User: What chemical problem does this site pose? The target is a gamma-glutamylcyclotransferase from Gammaproteobacteria, and the binder is a 69-residue minibinder.

Target sequence: MTIRVAVYGTLKKGLSNAHYLEHAHYLGTDCLTDIVLYDLGPWPGARLEASLGIDVEVYEIDTNQLQQLDELEDYDAIEPRNGMYDRIQIETRFGLAWVYLYLLPVEGRPRICSGGWLPGEGRDHRNMNDMEETTI

Starting binder: MFPFSPEDPDEEELEDFLSNLIEAFLSNGTFTKSEILEKFRKLGEKLEKKFGPDFEEFFDRYEERLREE

Predicted complex (target, then binder):
Amino acid sequence: MTIRVAVYGTLKKGLSNAHYLEHAHYLGTDCLTDIVLYDLGPWPGARLEASLGIDVEVYEIDTNQLQQLDELEDYDAIEPRNGMYDRIQIETRFGLAWVYLYLLPVEGRPRICSGGWLPGEGRDHRNMNDMEETTI
Amino acid sequence: MFPFSPEDPDEEELEDFLSNLIEAFLSNGTFTKSEILEKFRKLGEKLEKKFGPDFEEFFDRYEERLREE
Repeated sequence: MTIRVAVYGTLKKGLSNAHYLEHAHYLGTDCLTDIVLYDLGPWPGARLEASLGIDVEVYEIDTNQLQQLDELEDYDAIEPRNGMYDRIQIETRFGLAWVYLYLLPVEGRPRICSGGWLPGEGRDHRNMNDMEETTI
Repeated sequence: MFPFSPEDPDEEELEDFLSNLIEAFLSNGTFTKSEILEKFRKLGEKLEKKFGPDFEEFFDRYEERLREE
């Protein structure tokens, strides 16, 4: 059975938790309109809300790697509301992938509706690739 | 994503996260002060298991602040 995860925070390449995925099979990037991000300070949290597109990295992982990510994210498989993150399957261009969703309140936190999250600033810009397409 | 990275957040980052979380609970409007205190204590127990006893001082400070509001 193939397991995929789509990540938007500290697990992304070059960020503080990227080592959790260093042996995973990187599939590529995608832009998900099903989630928004909230800037929590040292890390972000996603909610299932419509957006203009959130940049994610998608990886193929095994069961052991999923368990390590669940521990990192404090996902409680028996009673998810007891954890800090839940997770659901969201369609990506590589197939269904797990996405972690932050469960605690986000009132007053900056909302990121497009692009991604970076440490220290908590916001990113939307991907401008489709605006570069010019034909003579 | 979650604070239990091998590259742990520093003390200031954790304090900011907890302070903002209390404000978010209060602003959420769906919980009584008593319910917020219970949820915050349960969160503190989980974080203490992962960070050890150093977290208890941060939790006590913010719990007292919540009681005063």

Reply: A binder must cover greasy side chains, largely on loops, while accommodating the charges around them. On the target, Pro42, Trp43, Met84, Leu104 and Pro105 are nonpolar, Asp74, Asp76 and Glu107 are acidic, and Arg109 is basic. The starting binder meets this surface mainly with its first helix. All structures and outcomes here are computed predictions, judged at the interface rather than measured.

User: What do the binder mutations Met1Ser and Lys42Arg do?

Reply: Predicted affinity rises, and this mutant becomes the incumbent. Neither original residue holds a lasting contact, nor does Ser1. With the binder repositioned, Arg42 on helix 2 forms salt bridges with target Asp74 and Asp76 and hydrogen-bonds to the target's Asn82 backbone. Its broad guanidinium group plausibly bridges these partners better than lysine's amine, though the mutations are not tested separately.

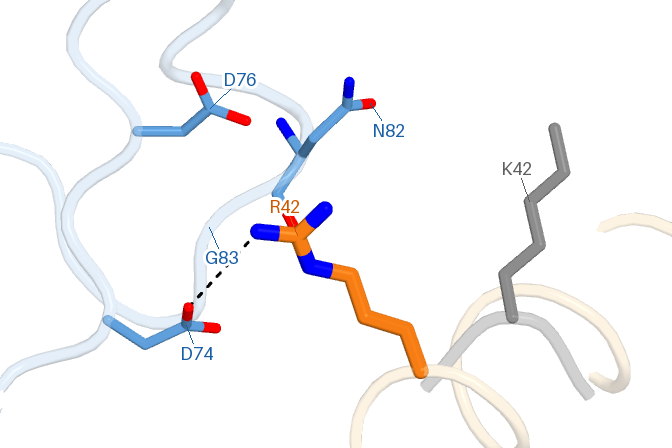
Lys42Arg near target Asp74, Asp76 and Asn82, with the old side chain gray, the new one orange and target residues blue. Here and below, any dashes link polar atoms that lie close in one sampled model; the text counts only contacts that most of the models share.

User: And Asn20Ala with Lys50Arg?

Reply: The mutant scores below the incumbent. On helix 1, Asn20 rests against target Arg109, which alanine hardly reaches. On helix 2, Arg50 loses lysine's faint contact with target Asn17 and Leu72. The binder settles differently, and its Phe17 backbone gains a hydrogen bond to target Arg109, apparently without making up the loss.

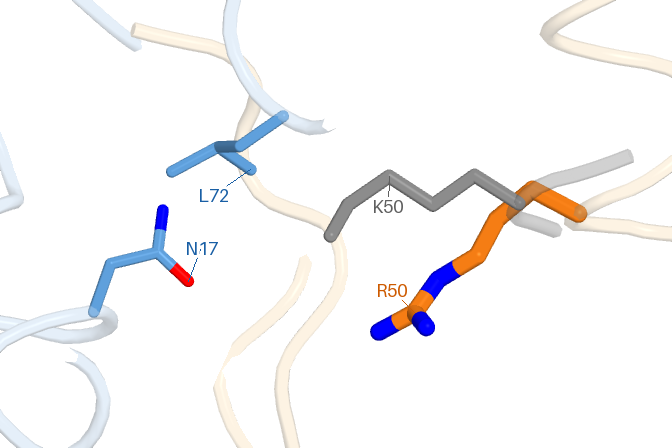
Lys50Arg beside target Asn17 and Leu72.

User: What about Phe2Met, Ser5Arg and Lys46His?

Reply: This is a better predicted binder, and all three mutations carry forward. Position 2 stays off the target, while Arg5, in the opening loop, gains hydrogen bonds to target His19 and the Ser16 backbone. On helix 2, His46 trades lysine's hydrogen bond to the target's Glu71 backbone for one to Leu72, and lies against target Leu72 and Asp74. A compact ring that both packs and hydrogen-bonds may suit this mixed patch, but the credit is shared.

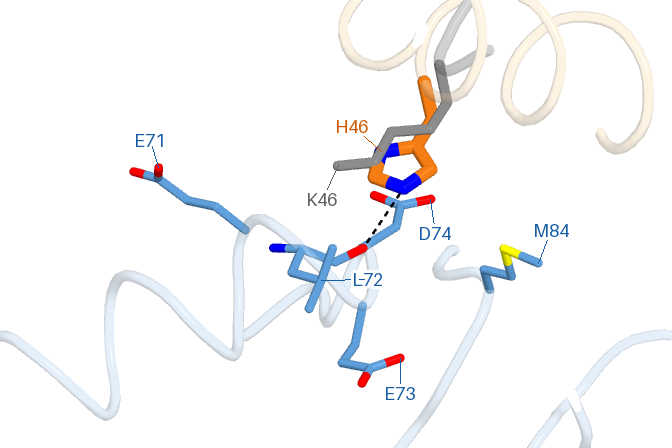
Lys46His among target Glu71, Leu72 and Asp74.

User: How do Glu13Gln, Asn20Ala and Phe25Leu fare?

Reply: Predicted affinity falls sharply. All three lie on helix 1. Position 13 stays marginal, Ala20 only grazes target Arg109, and Leu25 still meets target Pro105. However, binder Ala24 and Ser27 lose touch with target Glu107, and binder Asn28 with Pro105. Aromatic rings stack well on proline, so losing phenylalanine may loosen this end of the helix.

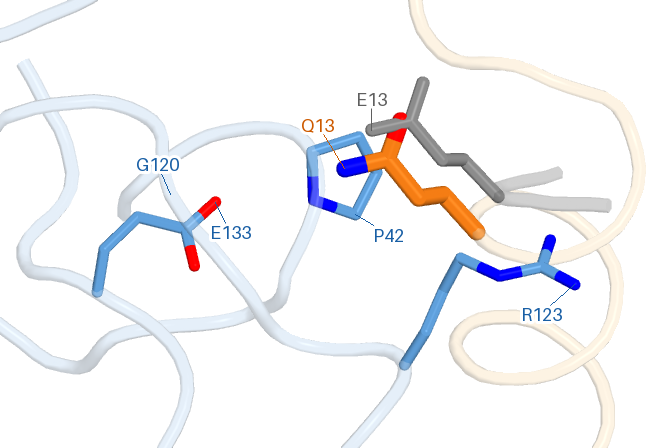
Glu13Gln near target Pro42 and Arg123.

User: Ser27Ala, Leu43Ala and Lys50Arg?

Reply: The prediction is about level, so the incumbent stays. Ala27 keeps serine's contact with target Glu107. Ala43, on helix 2, largely gives up leucine's nonpolar contact with target Met84 and Leu104, while Arg50 stays against target Leu72 and adds a hydrogen bond to target Asn17. Gain and loss may cancel.

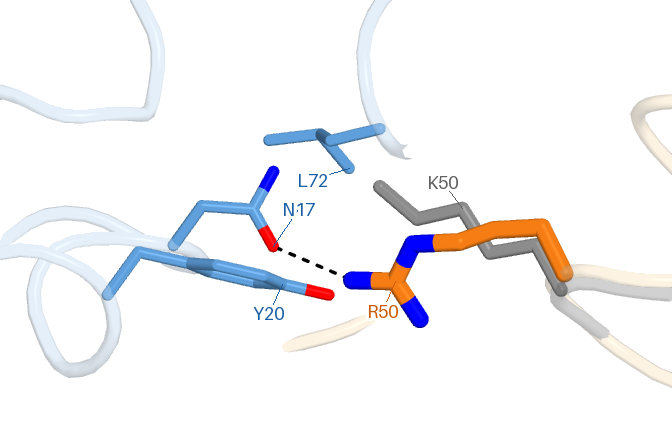
Lys50Arg near target Asn17, Tyr20 and Leu72.

User: What happens with His46Tyr, Leu47Lys and Lys50Arg?

Reply: The calculation strongly disfavors them and cannot place the binder reliably, so the new contacts are unknown. In the incumbent, His46 and Lys50 meet target Leu72, and Leu47 covers target Trp43. Since Arg50 is tolerated in the previous mutant, the likelier problems are tyrosine's bulk or lysine's charge against the tryptophan.

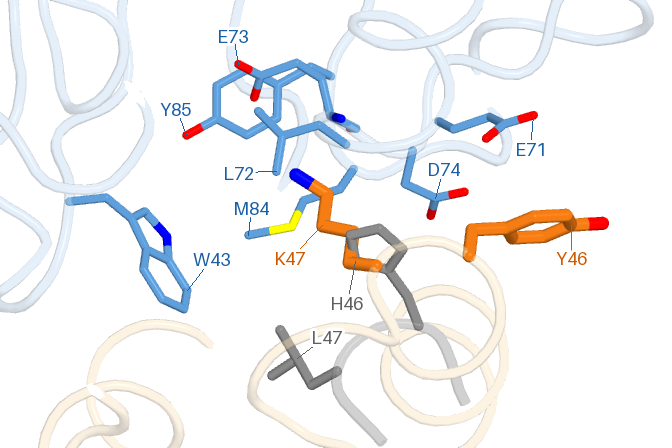
His46Tyr and Leu47Lys, overlaid on the earlier design's pose, near target Trp43, Leu72 and Asp74.

User: And Phe25Val with Asn28Gln?

Reply: This mutant comes out far behind in the prediction, with no dependable docked arrangement. Both original residues lie against target Pro105, and Asn28 also hydrogen-bonds to target Glu107. Valine offers less surface and is less suited to a helix, while glutamine's extra length could misplace the amide.

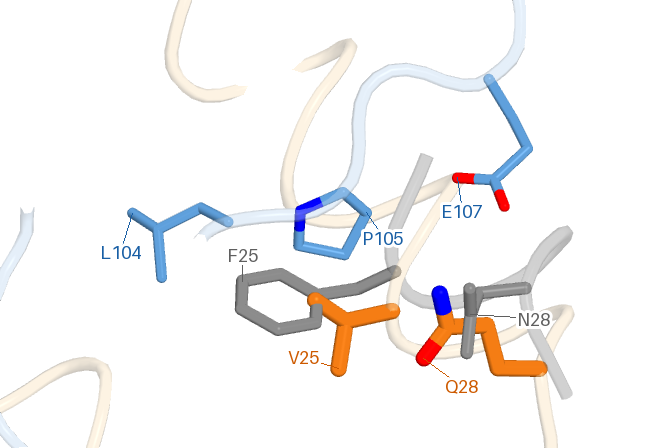
Phe25Val and Asn28Gln near target Leu104, Pro105 and Glu107.

User: What of Asn20Thr and Leu21Phe?

Reply: The result is a much poorer predicted binder whose placement is uncertain. In the incumbent, Asn20 meets target Arg109, and Leu21 fits against target Leu104. A rigid phenyl ring may crowd that fit, or branched threonine may strain helix 1.

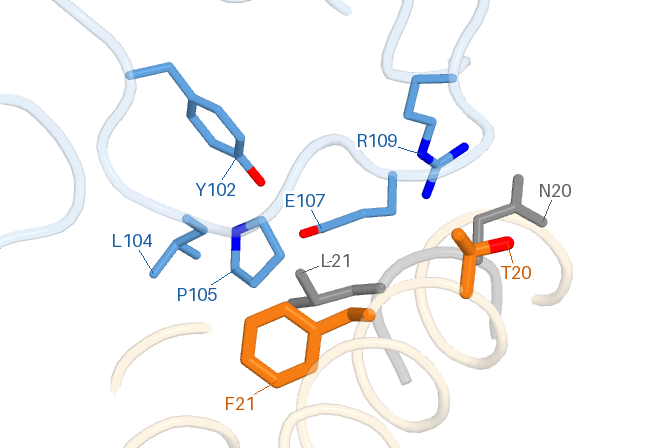
Asn20Thr and Leu21Phe near target Leu104, Pro105 and Arg109.

User: Arg5Val and Glu13Tyr?

Reply: Predicted affinity falls a long way. Val5 cannot make arginine's hydrogen bonds to target Ser16 and His19 and lies on target Trp43 instead. Tyr13 presses on target Pro42, which glutamate only brushes. The binder moves, its Pro9 leaving target Pro42 and its Leu14 leaving target Trp43, so the new nonpolar contacts seem to displace existing ones.

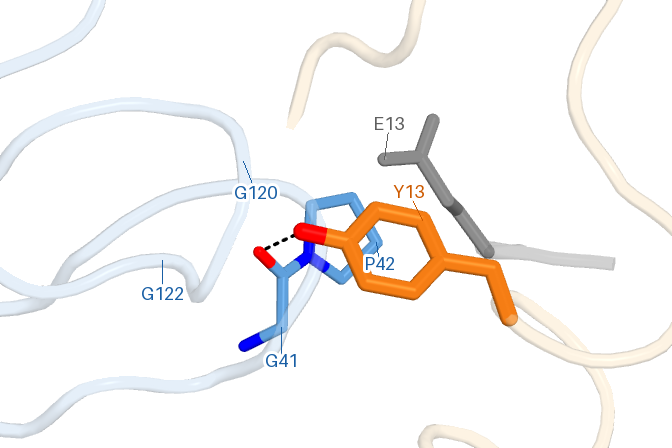
Glu13Tyr near target Gly41, Pro42 and Gly120.

User: How about Phe4Val and Glu56Arg?

Reply: The mutant scores above the incumbent and replaces it. Neither position 4, in the opening loop, nor position 56, on helix 3, has a persistent target contact before or after, so contacts do not explain the gain.

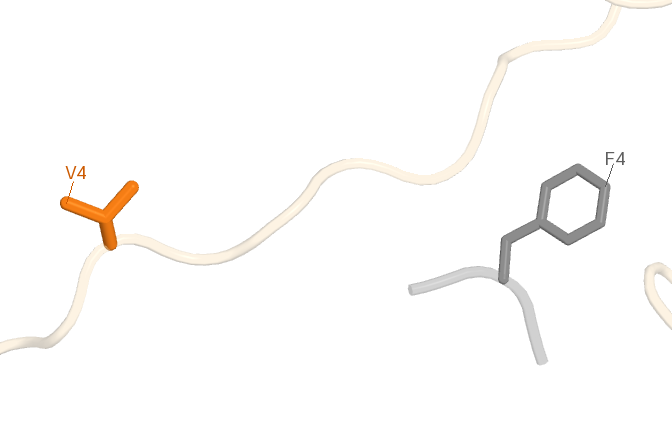
Phe4Val, with the old binder overlaid on the new pose and no target residue close enough to draw.

User: What do Val4Phe, Pro9Gly and Asn20Pro do?

Reply: They are disfavored by the calculation. Phe4 remains off the target, and Gly9 loses the loop proline's contact with target Pro42. Pro20 still meets target Arg109, but proline tends to distort helices. As the binder reorients, its Leu43, Leu47 and Lys50 separate from target Leu104, Trp43 and Leu72, respectively, which may outweigh new contacts along helix 1.

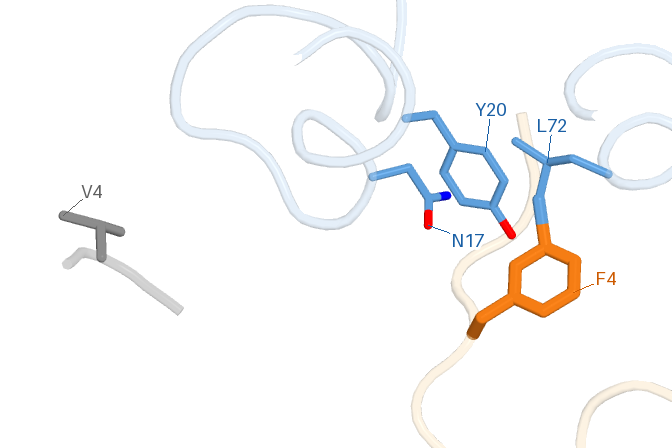
Val4Phe, with the old binder overlaid on the new pose, near target Asn17, Tyr20 and Leu72.

User: And Asn20Ala with Ser27Ala?

Reply: Predicted affinity falls. Ala27 still touches target Glu107, but Ala20 nearly loses target Arg109, and binder Leu43 slips off target Leu104. Ser27Ala appears earlier in a level mutant, so shortening position 20 is the likelier cause.

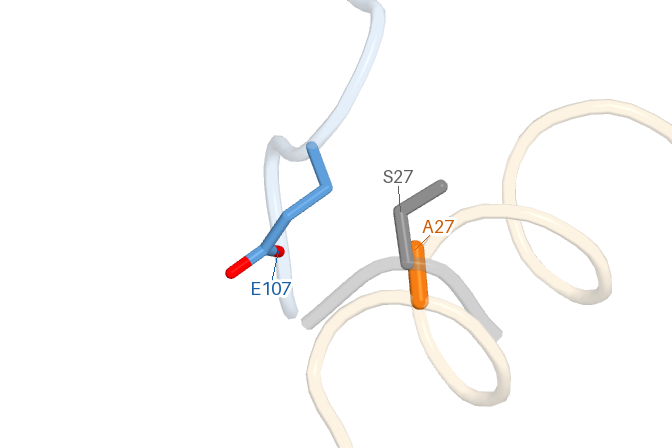
Ser27Ala beside target Glu107.

User: Asn28Ser, Phe31Tyr and Lys50Arg?

Reply: The mutant scores about the same as the incumbent, which stays. Ser28 lacks asparagine's hydrogen bond to target Glu107 and only skims target Pro105. Tyr31, in the loop after helix 1, keeps a ring against that proline, and binder Leu21 now reaches it too. Arg50 retains target Leu72 but loses the hydrogen bond that Lys50 makes to target Asn17 in this incumbent. Neither hydrogen bond appears essential.

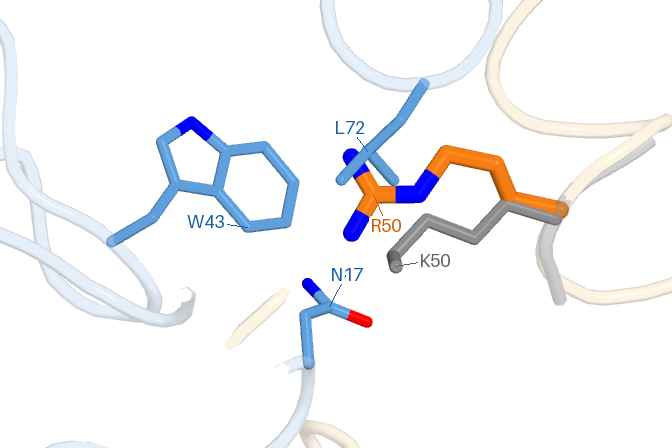
Lys50Arg near target Asn17, Trp43 and Leu72.

User: What about Pro9Val and Leu43Ala?

Reply: This pair comes out behind in the prediction. Val9 keeps the contact with target Pro42, but Ala43 falls short of target Met84 and Leu104, and binder His46 no longer leans on target Leu72. New hydrogen bonds from binder Ser1 to target Thr10 apparently do not compensate. Because Leu43Ala also occurs in a level mutant, either its cost depends on context or proline's rigidity matters here.

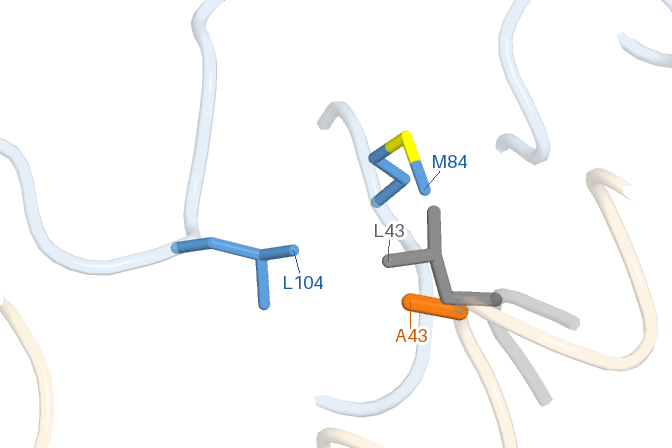
Leu43Ala beside target Met84 and Leu104.

User: And Glu13Ala with Phe51Tyr?

Reply: Predicted affinity is essentially unchanged, and neither mutation is kept. Glu13 only grazes target Pro42 and Arg123, so alanine has little to lose. Tyr51, on helix 2, preserves phenylalanine's aromatic contact with target Trp43, although binder Leu43 loses target Leu104.

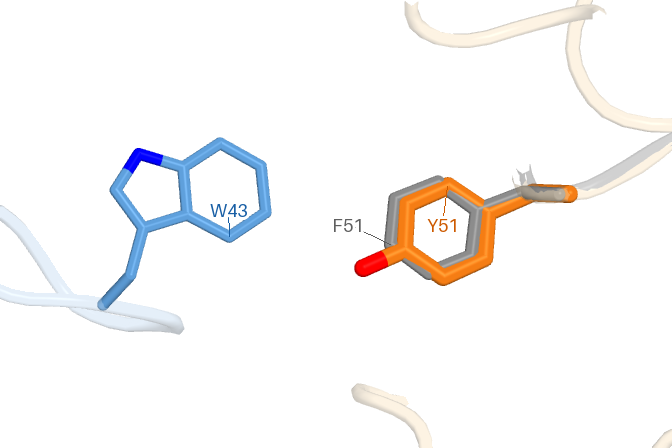
Phe51Tyr beside target Trp43.

User: How do Pro6Asp and Leu14His fare?

Reply: The mutant scores far below the incumbent. Position 6, in the opening loop, is off the target either way. On helix 1, Leu14 lies against target Trp43, whereas His14 meets target Pro42 instead. Removing a greasy partner from the tryptophan is a plausible cause, though losing proline could also loosen the loop.

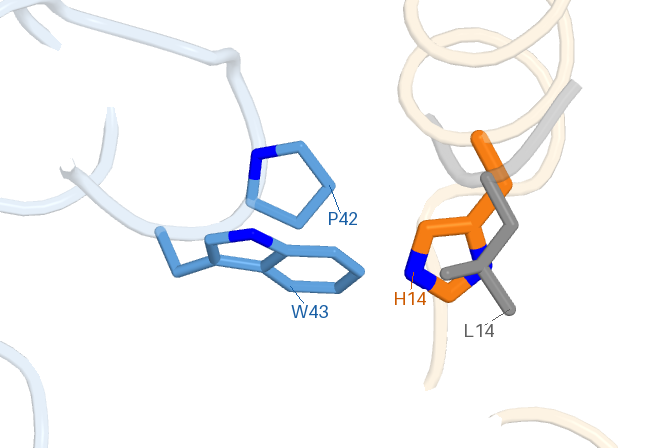
Leu14His near target Pro42 and Trp43.

User: What about Glu13Asn, Asn20Ala and Phe25Ile?

Reply: They give a far poorer predicted binder with no trustworthy placement. Glu13 has only faint contacts to lose, but Asn20 meets target Arg109 and Phe25 covers target Pro105. Isoleucine, like leucine and valine, lacks the flat ring that may suit that proline.

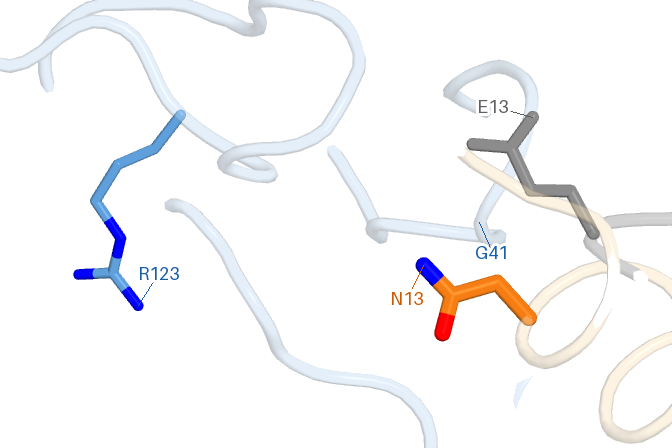
Glu13Asn near target Gly41 and Arg123.

User: Which design leads overall?

Reply: The one carrying Met1Ser, Phe2Met, Phe4Val, Ser5Arg, Lys42Arg, Lys46His and Glu56Arg. It is a far better predicted binder than the start, with a confidently modelled interface.

Final binder: SMPVRPEDPDEEELEDFLSNLIEAFLSNGTFTKSEILEKFRRLGEHLEKKFGPDFREFFDRYEERLREE

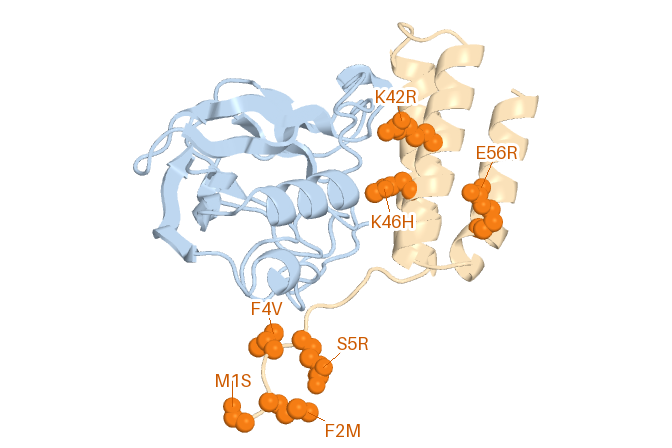
The final complex, with the target pale blue, the binder pale orange and side chains that differ from the start as orange spheres.

User: So what does this target want from a binder?

Reply: The predictions favor a nonpolar core with polar partners at its edge. Binder Leu14, Phe17, Leu47 and Phe51 surround target Trp43, with Pro9 and Phe17 on target Pro42. Binder Leu21 and Leu43 cover target Leu104, and Phe25 and Phe31 meet target Pro105. Tyrosine appears acceptable at binder positions 31 and 51.

At the edge, they favor binder Arg42 facing target Asp74 and Asp76, His46 at the target's Leu72 backbone, and Asn20 against target Arg109. Binder positions 27, 28 and 50 allow some variation, and Arg5's hydrogen bonds do not persist in the final model.

The calculation disfavors mutants that put polar or charged side chains at binder positions 14 or 47, enlarge Leu21 or His46, swap Phe25 for an aliphatic residue, or replace Asn20. Every mutant changes several residues, so these preferences are inferences, best supported where they recur, as at positions 20 and 25.